Antibody Fv variants against ApaG

The starting design was an antibody Fv that sat across strands and an adjoining loop of ApaG from Chromohalobacter salexigens, with CDR-H3 at the centre. All structures and outcomes here were predicted, and none was measured.

Target: MSELVEHIQVHVEPEYQAGESAPGDQRYVFSYTITVHNRSAHSIQLLARHWKITQSSGKVQEVRGKGVIGQQPLIGPGQQFRYTSRAVLDGPVGVMEGSYTCLDTTEQRAFEVPIAAFRLAGPNQVH

Starting design: VH: QVQLQESGAGLVKPSETLSLTCGVAGGSISNYFWSWIRQPPGKGLEWIGEIDDSGSTNYNPSLKSRVTISVDTSKSQFSLKLSSVTAADTAVYYCARSETINGLLIDFDYWGQGTLVTVSS VL: DIQMTQSPSILSASVGDRVTITCRASQSGFATVAWYQQKPGKAPTLVIYDDTKLQSGVPSRFSGTESGTEFTLTISSLQPDDFATYYCQQYNLGLKTFGQGTKLEIK

Predicted complex (target, then binder):
């Protein structure tokens, strides 16, 4: 097991986008801003992403792709990479979770960084 | 449905500044990337630059010294200024949107109709 | 210097033909490619994004491939509506770069 993953922090800030949503058409848009903070002594490269998006209806969407937002960023020791993307749900509540595939460029080893589940919730979903 | 529309003067004198505005209707200006792209008559497409959610810009290196892109969120508009123009800057100018969804970049999924700007004395 | 080399410049073909247009990235490393169709007097429209993904509303006869620095657009059976100019576009190192274009003409 790579101890490196214990020093990679992933922070997610989701936000409902009322101006892009149309609840009458079952379209609920969320932005999410991710910060990947490399607290290790090694440089890492973010190679690929995997998302599992689960809606309150039970519908599941899986997404896999190279990079994030068209990039494979190199994140040096103590550095971070921040990006914003969007998710579109057909209901007002859902959950995203997943992982990044990263490369430890010092050891030339791939490893997985888990992304803890986070809630996407529209207005009036505080309960 | 998102709609983009370019506007501005269609004739600009050499050495002056070309100024265009793109109006965004039917959607939010926030959370997207907004680009200017041009096409000289009978020629190919050239990306000029973009502006993102934070107001950060990224410009084509060949044009960077002459380009300013800005956004006015209160008017749902973004703009292009291209200084010190010559006849080589005569082109159809398009505005276009890029989006990110599920971590994926989708470039230029919506385009304006384009507006011809002629640089002539 | 990031460039896209698109070939051929002109492609003559008949309805029903299978055609392939190629773009090559000048620099190794991570790049993503999109393809656009443009008809005379009109804005371009997105056909393929992220190398191989078909934009919504685009007919399934269009497909994209990626192999290293080489990217292709294939139309499996040309229809009359497909005669247009096609551009590839690369995103790499913060820059967006178009190929020179391919005019697809009726033979």
């Amino acid at each position: 097991m790579s101890e490196l993953v214990e020093h990679i922090q992933v922070h997610v800030e989701p936000e409902y986008q009322a101006g892009e949503s149309a609840p009458g058409d079952q379209r609920y848009v969320f932005s999410y801003t991710i910060t990947v903070h490399n607290r290790s002594a090694h440089s890492i490269q973010l190679l690929a992403r995997h998302w599992k998006i689960t809606q309150s209806s039970g519908k599941v969407q899986e997404v896999r792709g190279k990079g994030v937002i068209g990039q494979q960023p190199l994140i040096g020791p103590g550095q971070q990479f921040r990006y914003t993307s969007r998710a579109v749900l057909d209901g007002p509540v859902g959950v995203m979770e997943g992982s990044y595939t990263c490369l430890d460029t010092t050891e030339q080893r791939a490893f997985e960084v888990p992304i803890a589940a986070f809630r996407l919730a529209g207005p009036n979903q505080v309960h | 449905q998102v709609q983009l529309q370019e506007s501005g003067a269609g004739l600009v004198k050499p050495s002056e500044t070309l100024s265009l505005t793109c109006g965004v209707a039917g959607g939010s200006i926030s959370n997207y990337f907004w680009s200017w792209i041009r096409q000289p008559p009978g020629k190919g497409l050239e990306w000029i630059g973009e502006i993102d959610d934070s107001g950060s810009t990224n410009y084509n290196p060949s044009l960077k010294s002459r380009v300013t892109i800005s956004v006015d969120t209160s008017k749902s508009q973004f703009s292009l200024k291209l200084s010190s123009v010559t006849a080589a800057d005569t082109a159809v100018y398009y505005c276009a949107r890029s989006e990110t969804i599920n971590g994926l970049l989708i470039d230029f999924d919506y385009w304006g109709q384009g507006t011809l700007v002629t640089v002539s004395s | 210097d990031i460039q896209m080399t698109q070939s051929p410049s002109i492609l003559s073909a008949s309805v029903g033909d299978r055609v392939t247009i190629t773009c090559r990235a000048s620099q190794s490393g991570f790049a993503t490619v999109a393809w656009y169709q443009q008809k005379p007097g009109k804005a371009p429209t997105l056909v393929i994004y992220d190398d191989t993904k078909l934009q919504s509303g685009v007919p399934s006869r269009f497909s994209g491939t990626e192999s290293g620095t080489e990217f292709t657009l294939t139309i499996s059976s040309l229809q009359p509506d497909d005669f247009a100019t096609y551009y590839c576009q690369q995103y790499n190192l913060g820059l967006k770069t178009f190929g020179q274009g391919t005019k697809l003409e009726i033979k």

Binder residues carry H: for heavy chain or L: for light chain, and unprefixed residues belong to the target. Numbering is sequential along each chain.

CDR-H3, from H:Thr100 to H:Gly103, hydrogen-bonded to the Thr84 to Arg86 strand, largely through its own backbone, while H:Glu99 formed a salt bridge with Arg86. On one flank, CDR-H1 met Gln17, Glu20 and Arg86. On the other, L:Phe30 and L:Tyr91 lay against the loop around Gly70. Each candidate was made from, and compared with, the best design so far, called the template.

1. H:G103W replaced a CDR-H3 glycine whose backbone hydrogen-bonded to Tyr32, Ile69 and Ser85. Predicted binding with this substitution worsened greatly, and the template stayed. The complex could not be modelled reliably, so no new contacts could be read. The loop probably lay too close to the target here to admit an indole ring.

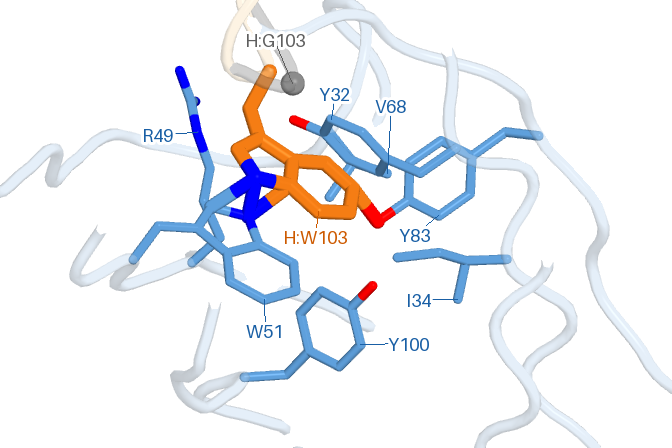
H:G103W near Tyr32, Arg49 and Trp51, with the old side chain gray, the new one orange and target residues blue. Throughout, dashed lines are the polar contacts of just the one model drawn; the text counts only contacts that most of the models share.

2. H:N31Q/H:Y32Q/L:F30S altered both flanks. The asparagine had hydrogen-bonded to Gln17 and the tyrosine to Glu20 and Arg86, while the phenylalanine had covered Lys66 and Gly70 to Gln72. The change hurt modelled binding and was dropped. H:Gln31 bonded to Ser31 and Arg86, but H:Gln32 retained only Arg86 and L:Ser30 only Gln72. Lost aromatic packing was a plausible cause.

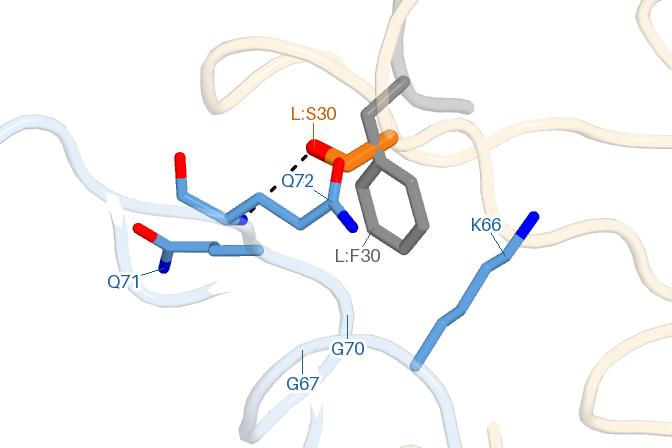
L:F30S beside Lys66, Gly70, Gln71 and Gln72.

3. H:Y32F/H:E99D/L:L93N removed the tyrosine hydroxyl near Glu20 and Arg86, shortened the acid paired with Arg86, and replaced a CDR-L3 leucine that had no lasting contact. This binder was predicted to engage the target more tightly than the template did, and it became the template. H:Phe32 still rested on Glu20 and Arg86, H:Asp99 kept the salt bridge, and H:Ile101 traded a backbone bond to Ser85 for packing against Arg86. L:Asn93 found no partner. A better fit around Arg86 was possible, though no substitution could be credited alone.

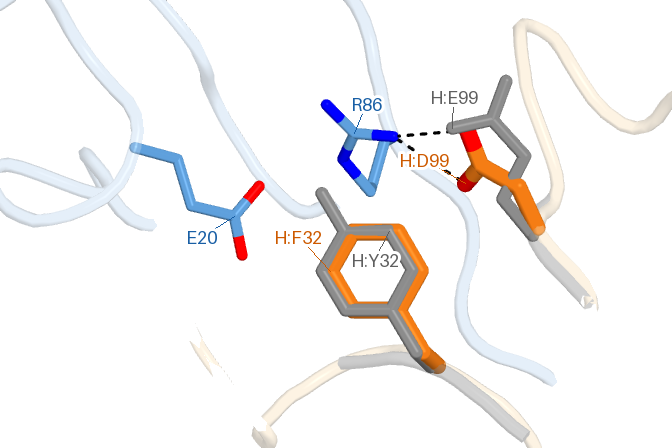
H:Y32F/H:E99D with Glu20 and Arg86.

4. H:S30H/H:T100D/H:L104E changed a serine grazing Glu20, a threonine seated against Ile69 and Ser85, and a leucine at the edge of Arg49. Once these were in the sequence, computed affinity was much lower, and they were discarded. H:His30 made no stable contact, H:Glu104 formed a salt bridge with Arg49, and H:Asp100 occupied the threonine's site, while H:Gly103 lost its bond to Tyr32. Stripping water from a carboxylate beside Ile69 may have cost more than the new contacts repaid.

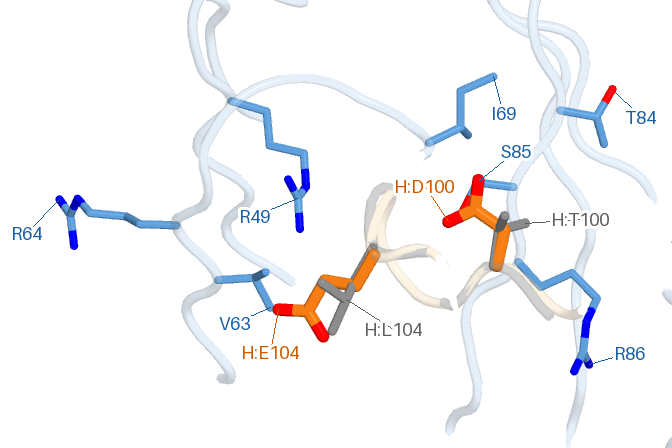
H:T100D/H:L104E among Arg49, Ile69, Ser85 and Arg86.

5. L:A31I enlarged a CDR-L1 residue that had no persistent contact. There was reason to expect binding to be neither stronger nor weaker, so alanine stayed. Despite small shifts elsewhere, the isoleucine also failed to engage the target, which presumably left its extra hydrophobic surface unused.

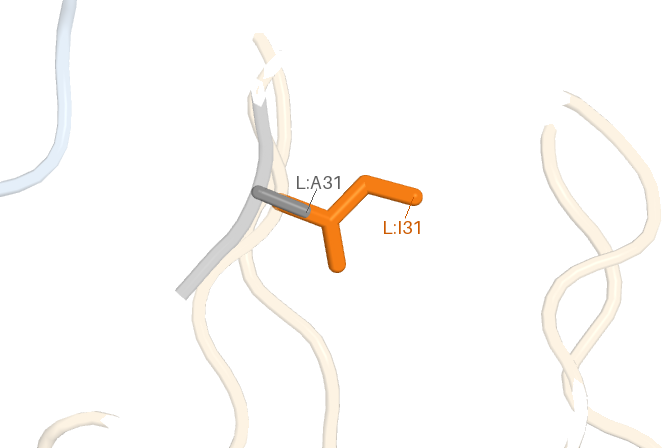
L:A31I, with no target residue near enough to draw.

6. H:G103Y/H:L104W/L:F30N put large rings in place of the glycine bonded to Tyr32, Ile69 and Ser85 and the leucine near Arg49, and removed the ring covering the Gly70 loop. Predicted binding worsened sharply, and the template stood. No dependable binding geometry emerged. Crowding at H:103 was the likely problem, as in candidate 1, although the other substitutions could have contributed.

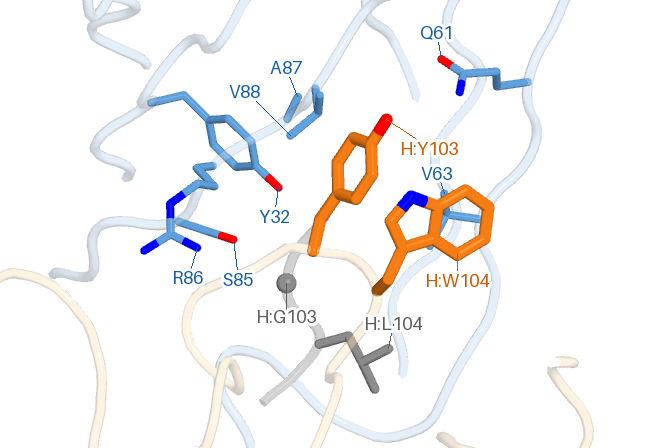
H:G103Y/H:L104W with Tyr32, Val63, Ser85 and Arg86.

7. H:N102I replaced a CDR-H3 asparagine that leaned on Val63 and bonded through its backbone to Arg49, Ser85 and Arg86. The change was about neutral for modelled binding and was not kept. Isoleucine preserved those bonds and extended the packing to Trp51, Ile53 and Ala87. The added contacts brought no evident benefit, suggesting that the backbone mattered most here.

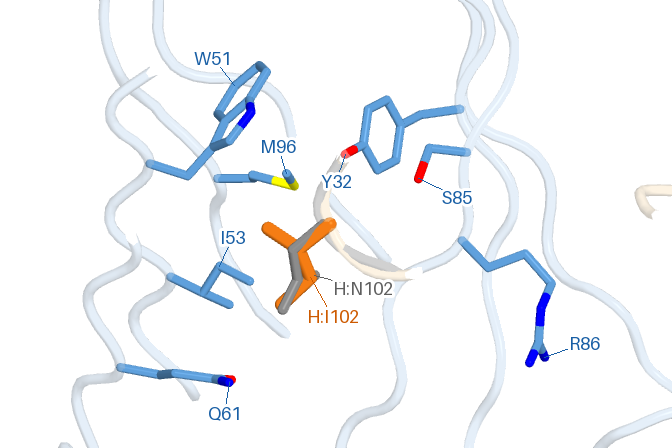
H:N102I near Trp51, Ile53, Ser85 and Arg86.

8. H:N102G/H:L104T/L:K53R removed the side chain on Val63, made the leucine near Arg49 polar, and exchanged a CDR-L2 lysine that stood clear of the target. The resulting binder was expected to engage slightly more tightly than the template, which it replaced. H:Gly102 kept backbone bonds to Arg49 and Arg86, H:Thr104 hydrogen-bonded to Arg49, and H:Thr100 gained a bond to Ser85. L:Arg53 reached the Arg64 backbone but also approached the like-charged Arg49. The new hydrogen bonds may have narrowly outweighed that repulsion.

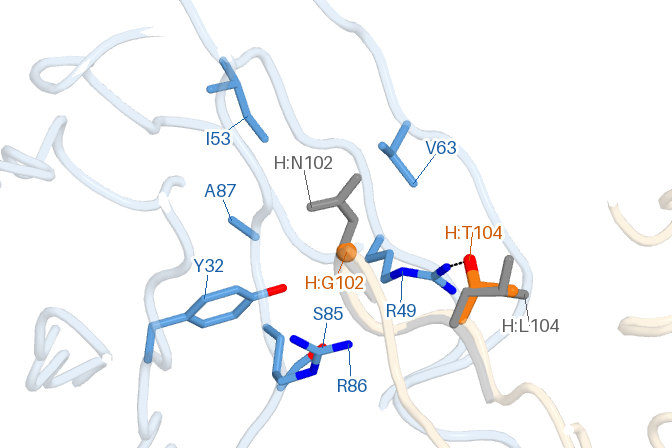
H:N102G/H:L104T with Arg49, Val63, Ser85 and Arg86.

9. L:Y91N shrank a CDR-L3 tyrosine that lay on Gly70 and Gln71 and hydrogen-bonded to the latter. With asparagine in place, predicted affinity was higher, and this candidate became the template. L:Asn91 bonded to the Gly70 backbone, and the previously idle L:Asn93 now bonded to the backbones of Gly70 and Gln72. Removing the ring apparently let CDR-L3 settle against the target's main chain.

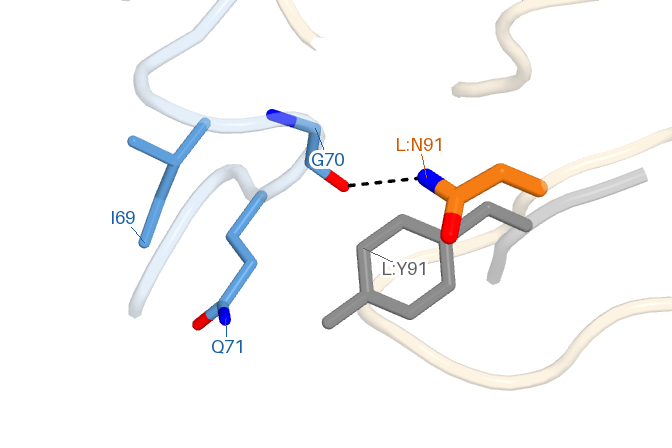
L:Y91N beside Ile69, Gly70 and Gln71.

10. H:G102E/L:F30Q/L:N93H changed the glycine bonded to Arg49 and Arg86, along with the phenylalanine and asparagine holding the Gly70 loop. Binding was expected to be weaker, and the candidate was set aside. H:Glu102 lay against Ile53 and Val63, L:Gln30 only skimmed the target, and L:His93 touched Gln72 without the former hydrogen bonds. Either a charge on a nonpolar patch or the loosened light chain could have been responsible.

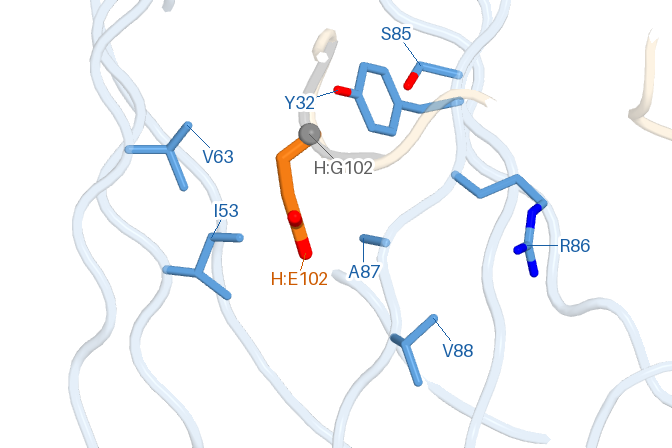
H:G102E near Ile53, Val63 and Arg86.

11. H:G102N/L:T32I/L:D51S restored asparagine at the position bonded to Arg49 and Arg86, replaced a threonine brushing Lys66, and removed an aspartate salt-bridged to that lysine. Computed binding roughly held, and the template was unchanged. H:Asn102 met Ile53 and Val63, L:Ile32 remained marginal, and L:Ser51 lost contact. L:Glu66 took over the salt bridge to Lys66, perhaps masking the loss.

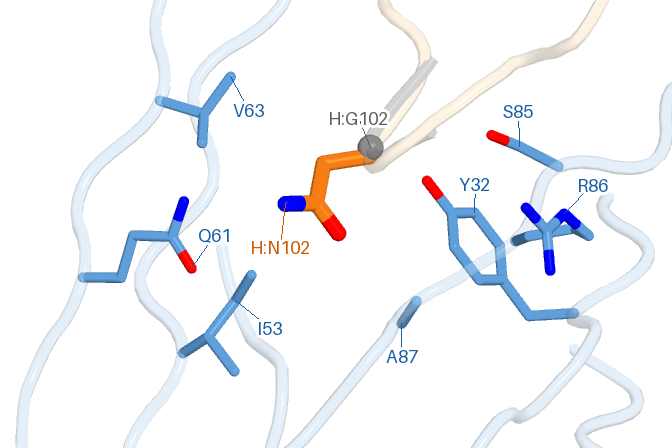
H:G102N with Ile53, Val63, Ser85 and Arg86.

12. H:G27Y/H:I101W/H:G102I added bulk at a glycine just reaching Glu20, an isoleucine loosely adjoining Ser85, Arg86 and Val88, and the glycine bonded to Arg49 and Arg86. The change hurt predicted binding and was dropped. H:Tyr27 rested on Glu20, H:Trp101 on Val63, and H:Ile102 on the patch around Trp51 and Ile53, while H:Ser28 lost its hold on Glu20. Since isoleucine at H:102 had been tolerated earlier, the new rings were the likelier cause.

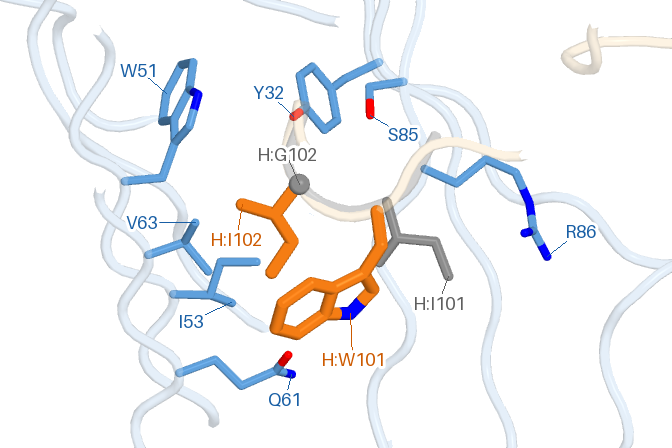
H:I101W/H:G102I among Trp51, Ile53, Gln61 and Val63.

13. H:D107E lengthened a CDR-H3 acid that had no regular partner on the target. This binder was modelled as engaging about as tightly as the template, which was retained. The glutamate likewise stayed out of the interface, probably explaining the tie. Elsewhere, H:Arg97 no longer sat near Arg86, and H:Thr100 lost its packing against Ser85.

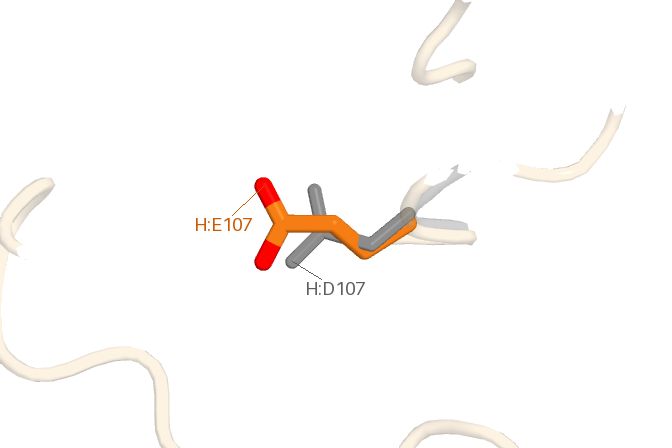
H:D107E, with no target residue within drawing range.

14. H:F32D/L:F30N/L:N93Y replaced the rings lying on Arg86 and the Gly70 loop, plus the asparagine bonded to that loop's backbone. Once these were present, predicted affinity was far lower, and none was kept. H:Asp32 paired with Arg86 but sat near the negative Glu20. L:Asn30 touched only Gln72, and L:Tyr93 lay on Gln71 and Gln72 without the bond to Gly70. Charge repulsion and lost packing probably combined.

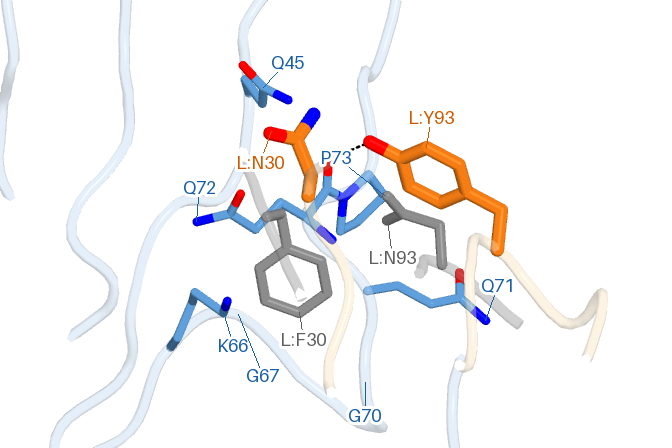
L:F30N/L:N93Y beside Lys66, Gly70, Gln71 and Gln72.

15. H:N31D/L:F30L/L:N93Q made milder exchanges at an asparagine loosely adjoining Gln17 and Arg86, and at the phenylalanine and asparagine on the Gly70 loop. There was reason to expect weaker binding, so the template stayed. H:Asp31 remained peripheral, L:Leu30 touched the same residues as the ring had, and L:Gln93 kept the bonds to Gly70 and Gln72. Apart from a lost backbone bond between L:Ala31 and Lys66, the contacts offered little explanation.

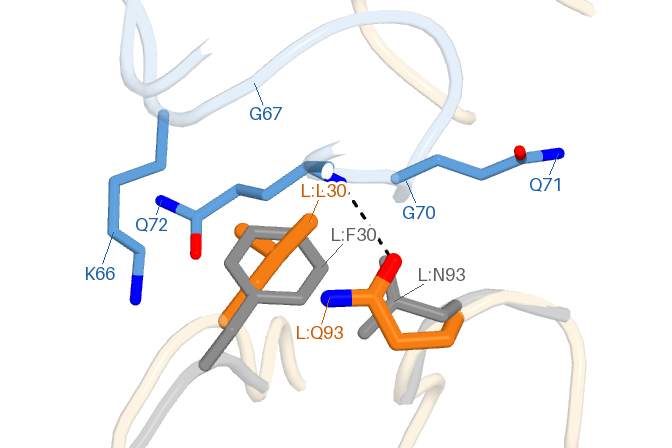
L:F30L/L:N93Q with Lys66 and Gly70 to Gln72.

16. H:G27N/H:T100Q/L:F30Q placed amides at the glycine bordering Glu20, the threonine against Ile69 and Ser85, and the phenylalanine over the Gly70 loop. Modelled binding worsened greatly, and the candidate was discarded. H:Asn27 stayed marginal, H:Gln100 lacked the threonine's side-chain bond to Ser85, and L:Gln30 scarcely reached the target. H:Ser28 also released Glu20. Weakening the centre and both flanks together may explain the size of the drop.

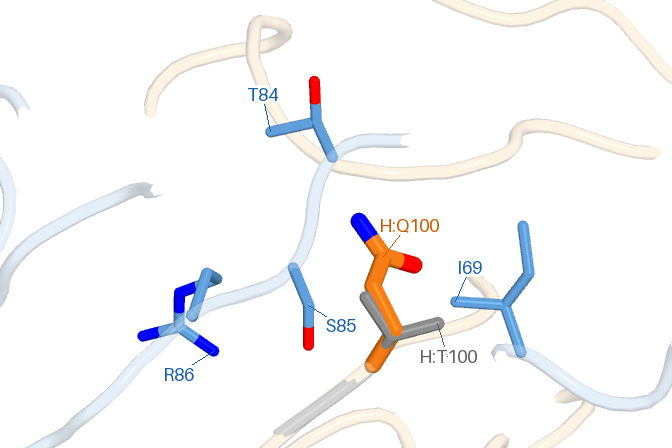
H:T100Q among Ile69, Thr84, Ser85 and Arg86.

17. H:G103Q/H:T104L/L:D51E changed the glycine bonded to Tyr32, Arg49, Ile69 and Ser85, the threonine bonded to Arg49, and the aspartate paired with Lys66. The change badly hurt predicted binding and was rejected. H:Gln103 hydrogen-bonded to Tyr32, Trp51 and Tyr83, H:Leu104 lost the Arg49 bond, and L:Glu51 ceded Lys66 to L:Glu66. Leucine at H:104 and loss of that aspartate had appeared without a large penalty before, so strain from fitting the glutamine seemed likely despite its new contacts.

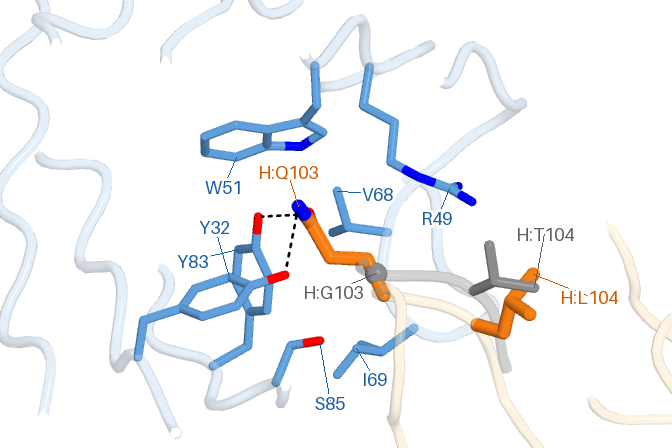
H:G103Q/H:T104L with Tyr32, Arg49, Trp51 and Tyr83.

18. L:N93L returned the starting leucine to the position bonded to the Gly70 and Gln72 backbones. The binder bearing it was predicted to engage less tightly than the template, so asparagine stayed. Leucine made no lasting contact. This lone substitution showed that asparagine contributed in this template, probably because its amide could bond to exposed main chain as a hydrocarbon could not.

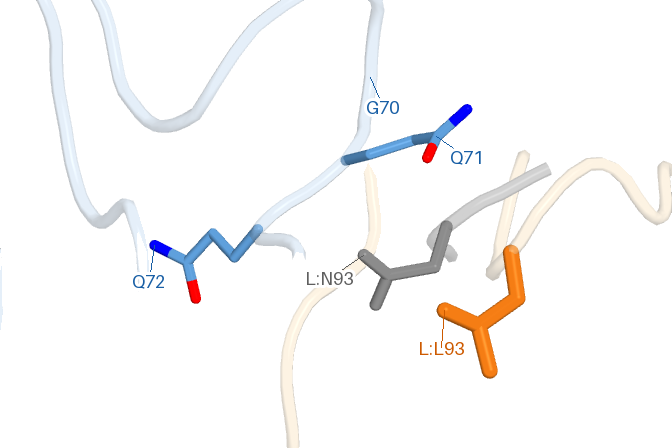
L:N93L beside Gly70, Gln71 and Gln72.

19. H:S28Y/H:T104Q/L:F30H replaced the serine on Glu20, the threonine bonded to Arg49, and the phenylalanine across Lys66 and the Gly70 loop. With these in the sequence, computed affinity was much lower, and the template stood. H:Tyr28 contacted Gly19 and Glu20, H:Gln104 still bonded to Arg49, and L:His30 bonded to Gly70 and Gln72. L:Asn93 lost its backbone bond to Gly70, but the contacts did not account for so large a fall.

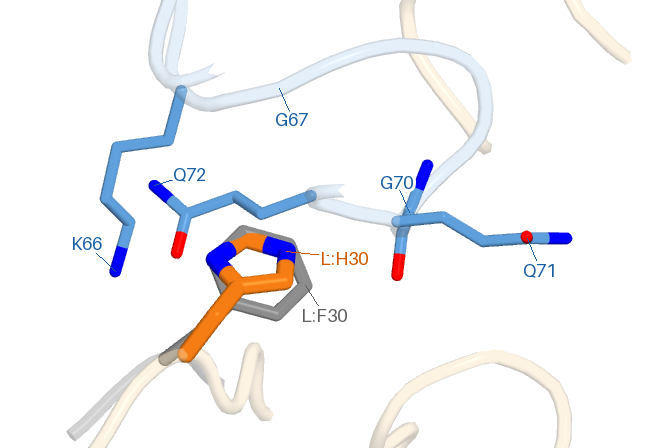
L:F30H near Lys66, Gly70, Gln71 and Gln72.

The best design overall was candidate 9, predicted to bind far better than the start, with a confidently modelled interface. It carried H:Y32F/H:E99D/H:N102G/H:L104T/L:K53R/L:Y91N/L:L93N.

Final design: VH: QVQLQESGAGLVKPSETLSLTCGVAGGSISNFFWSWIRQPPGKGLEWIGEIDDSGSTNYNPSLKSRVTISVDTSKSQFSLKLSSVTAADTAVYYCARSDTIGGTLIDFDYWGQGTLVTVSS VL: DIQMTQSPSILSASVGDRVTITCRASQSGFATVAWYQQKPGKAPTLVIYDDTRLQSGVPSRFSGTESGTEFTLTISSLQPDDFATYYCQQNNNGLKTFGQGTKLEIK

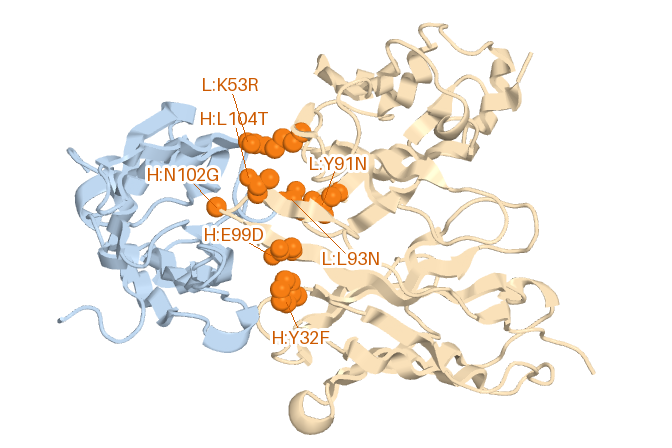
The final complex, with the target pale blue, the binder pale orange and side chains that differ from the start as orange spheres.

The predictions favored a compact CDR-H3 whose backbone lay against Arg49, Ile69, Ser85 and Arg86. Glycine at H:103 was the clearest requirement. Threonine suited H:100 and H:104, bonding to Ser85 and Arg49 respectively, although those positions were only changed alongside others. H:102 accepted glycine, asparagine or isoleucine. Around Arg86, the favored arrangement paired an acid at H:99 with an uncharged ring at H:32, while H:Ser28 held the neighboring Glu20.

On the Gly70 loop, the predictions favored asparagines at L:91 and L:93, each supported by a single substitution, bonding to the target's backbone. Phenylalanine appeared preferable at L:30, since every candidate replacing it fared worse, though always with other substitutions present. An acid near Lys66 and arginine at L:53 completed the interface, with less certain value. The changes to avoid were a larger residue at H:103, added aromatic bulk in CDR-H3, and probably acids at H:32, H:100 or H:102. Extra contacts from bigger side chains were a poor guide to predicted affinity.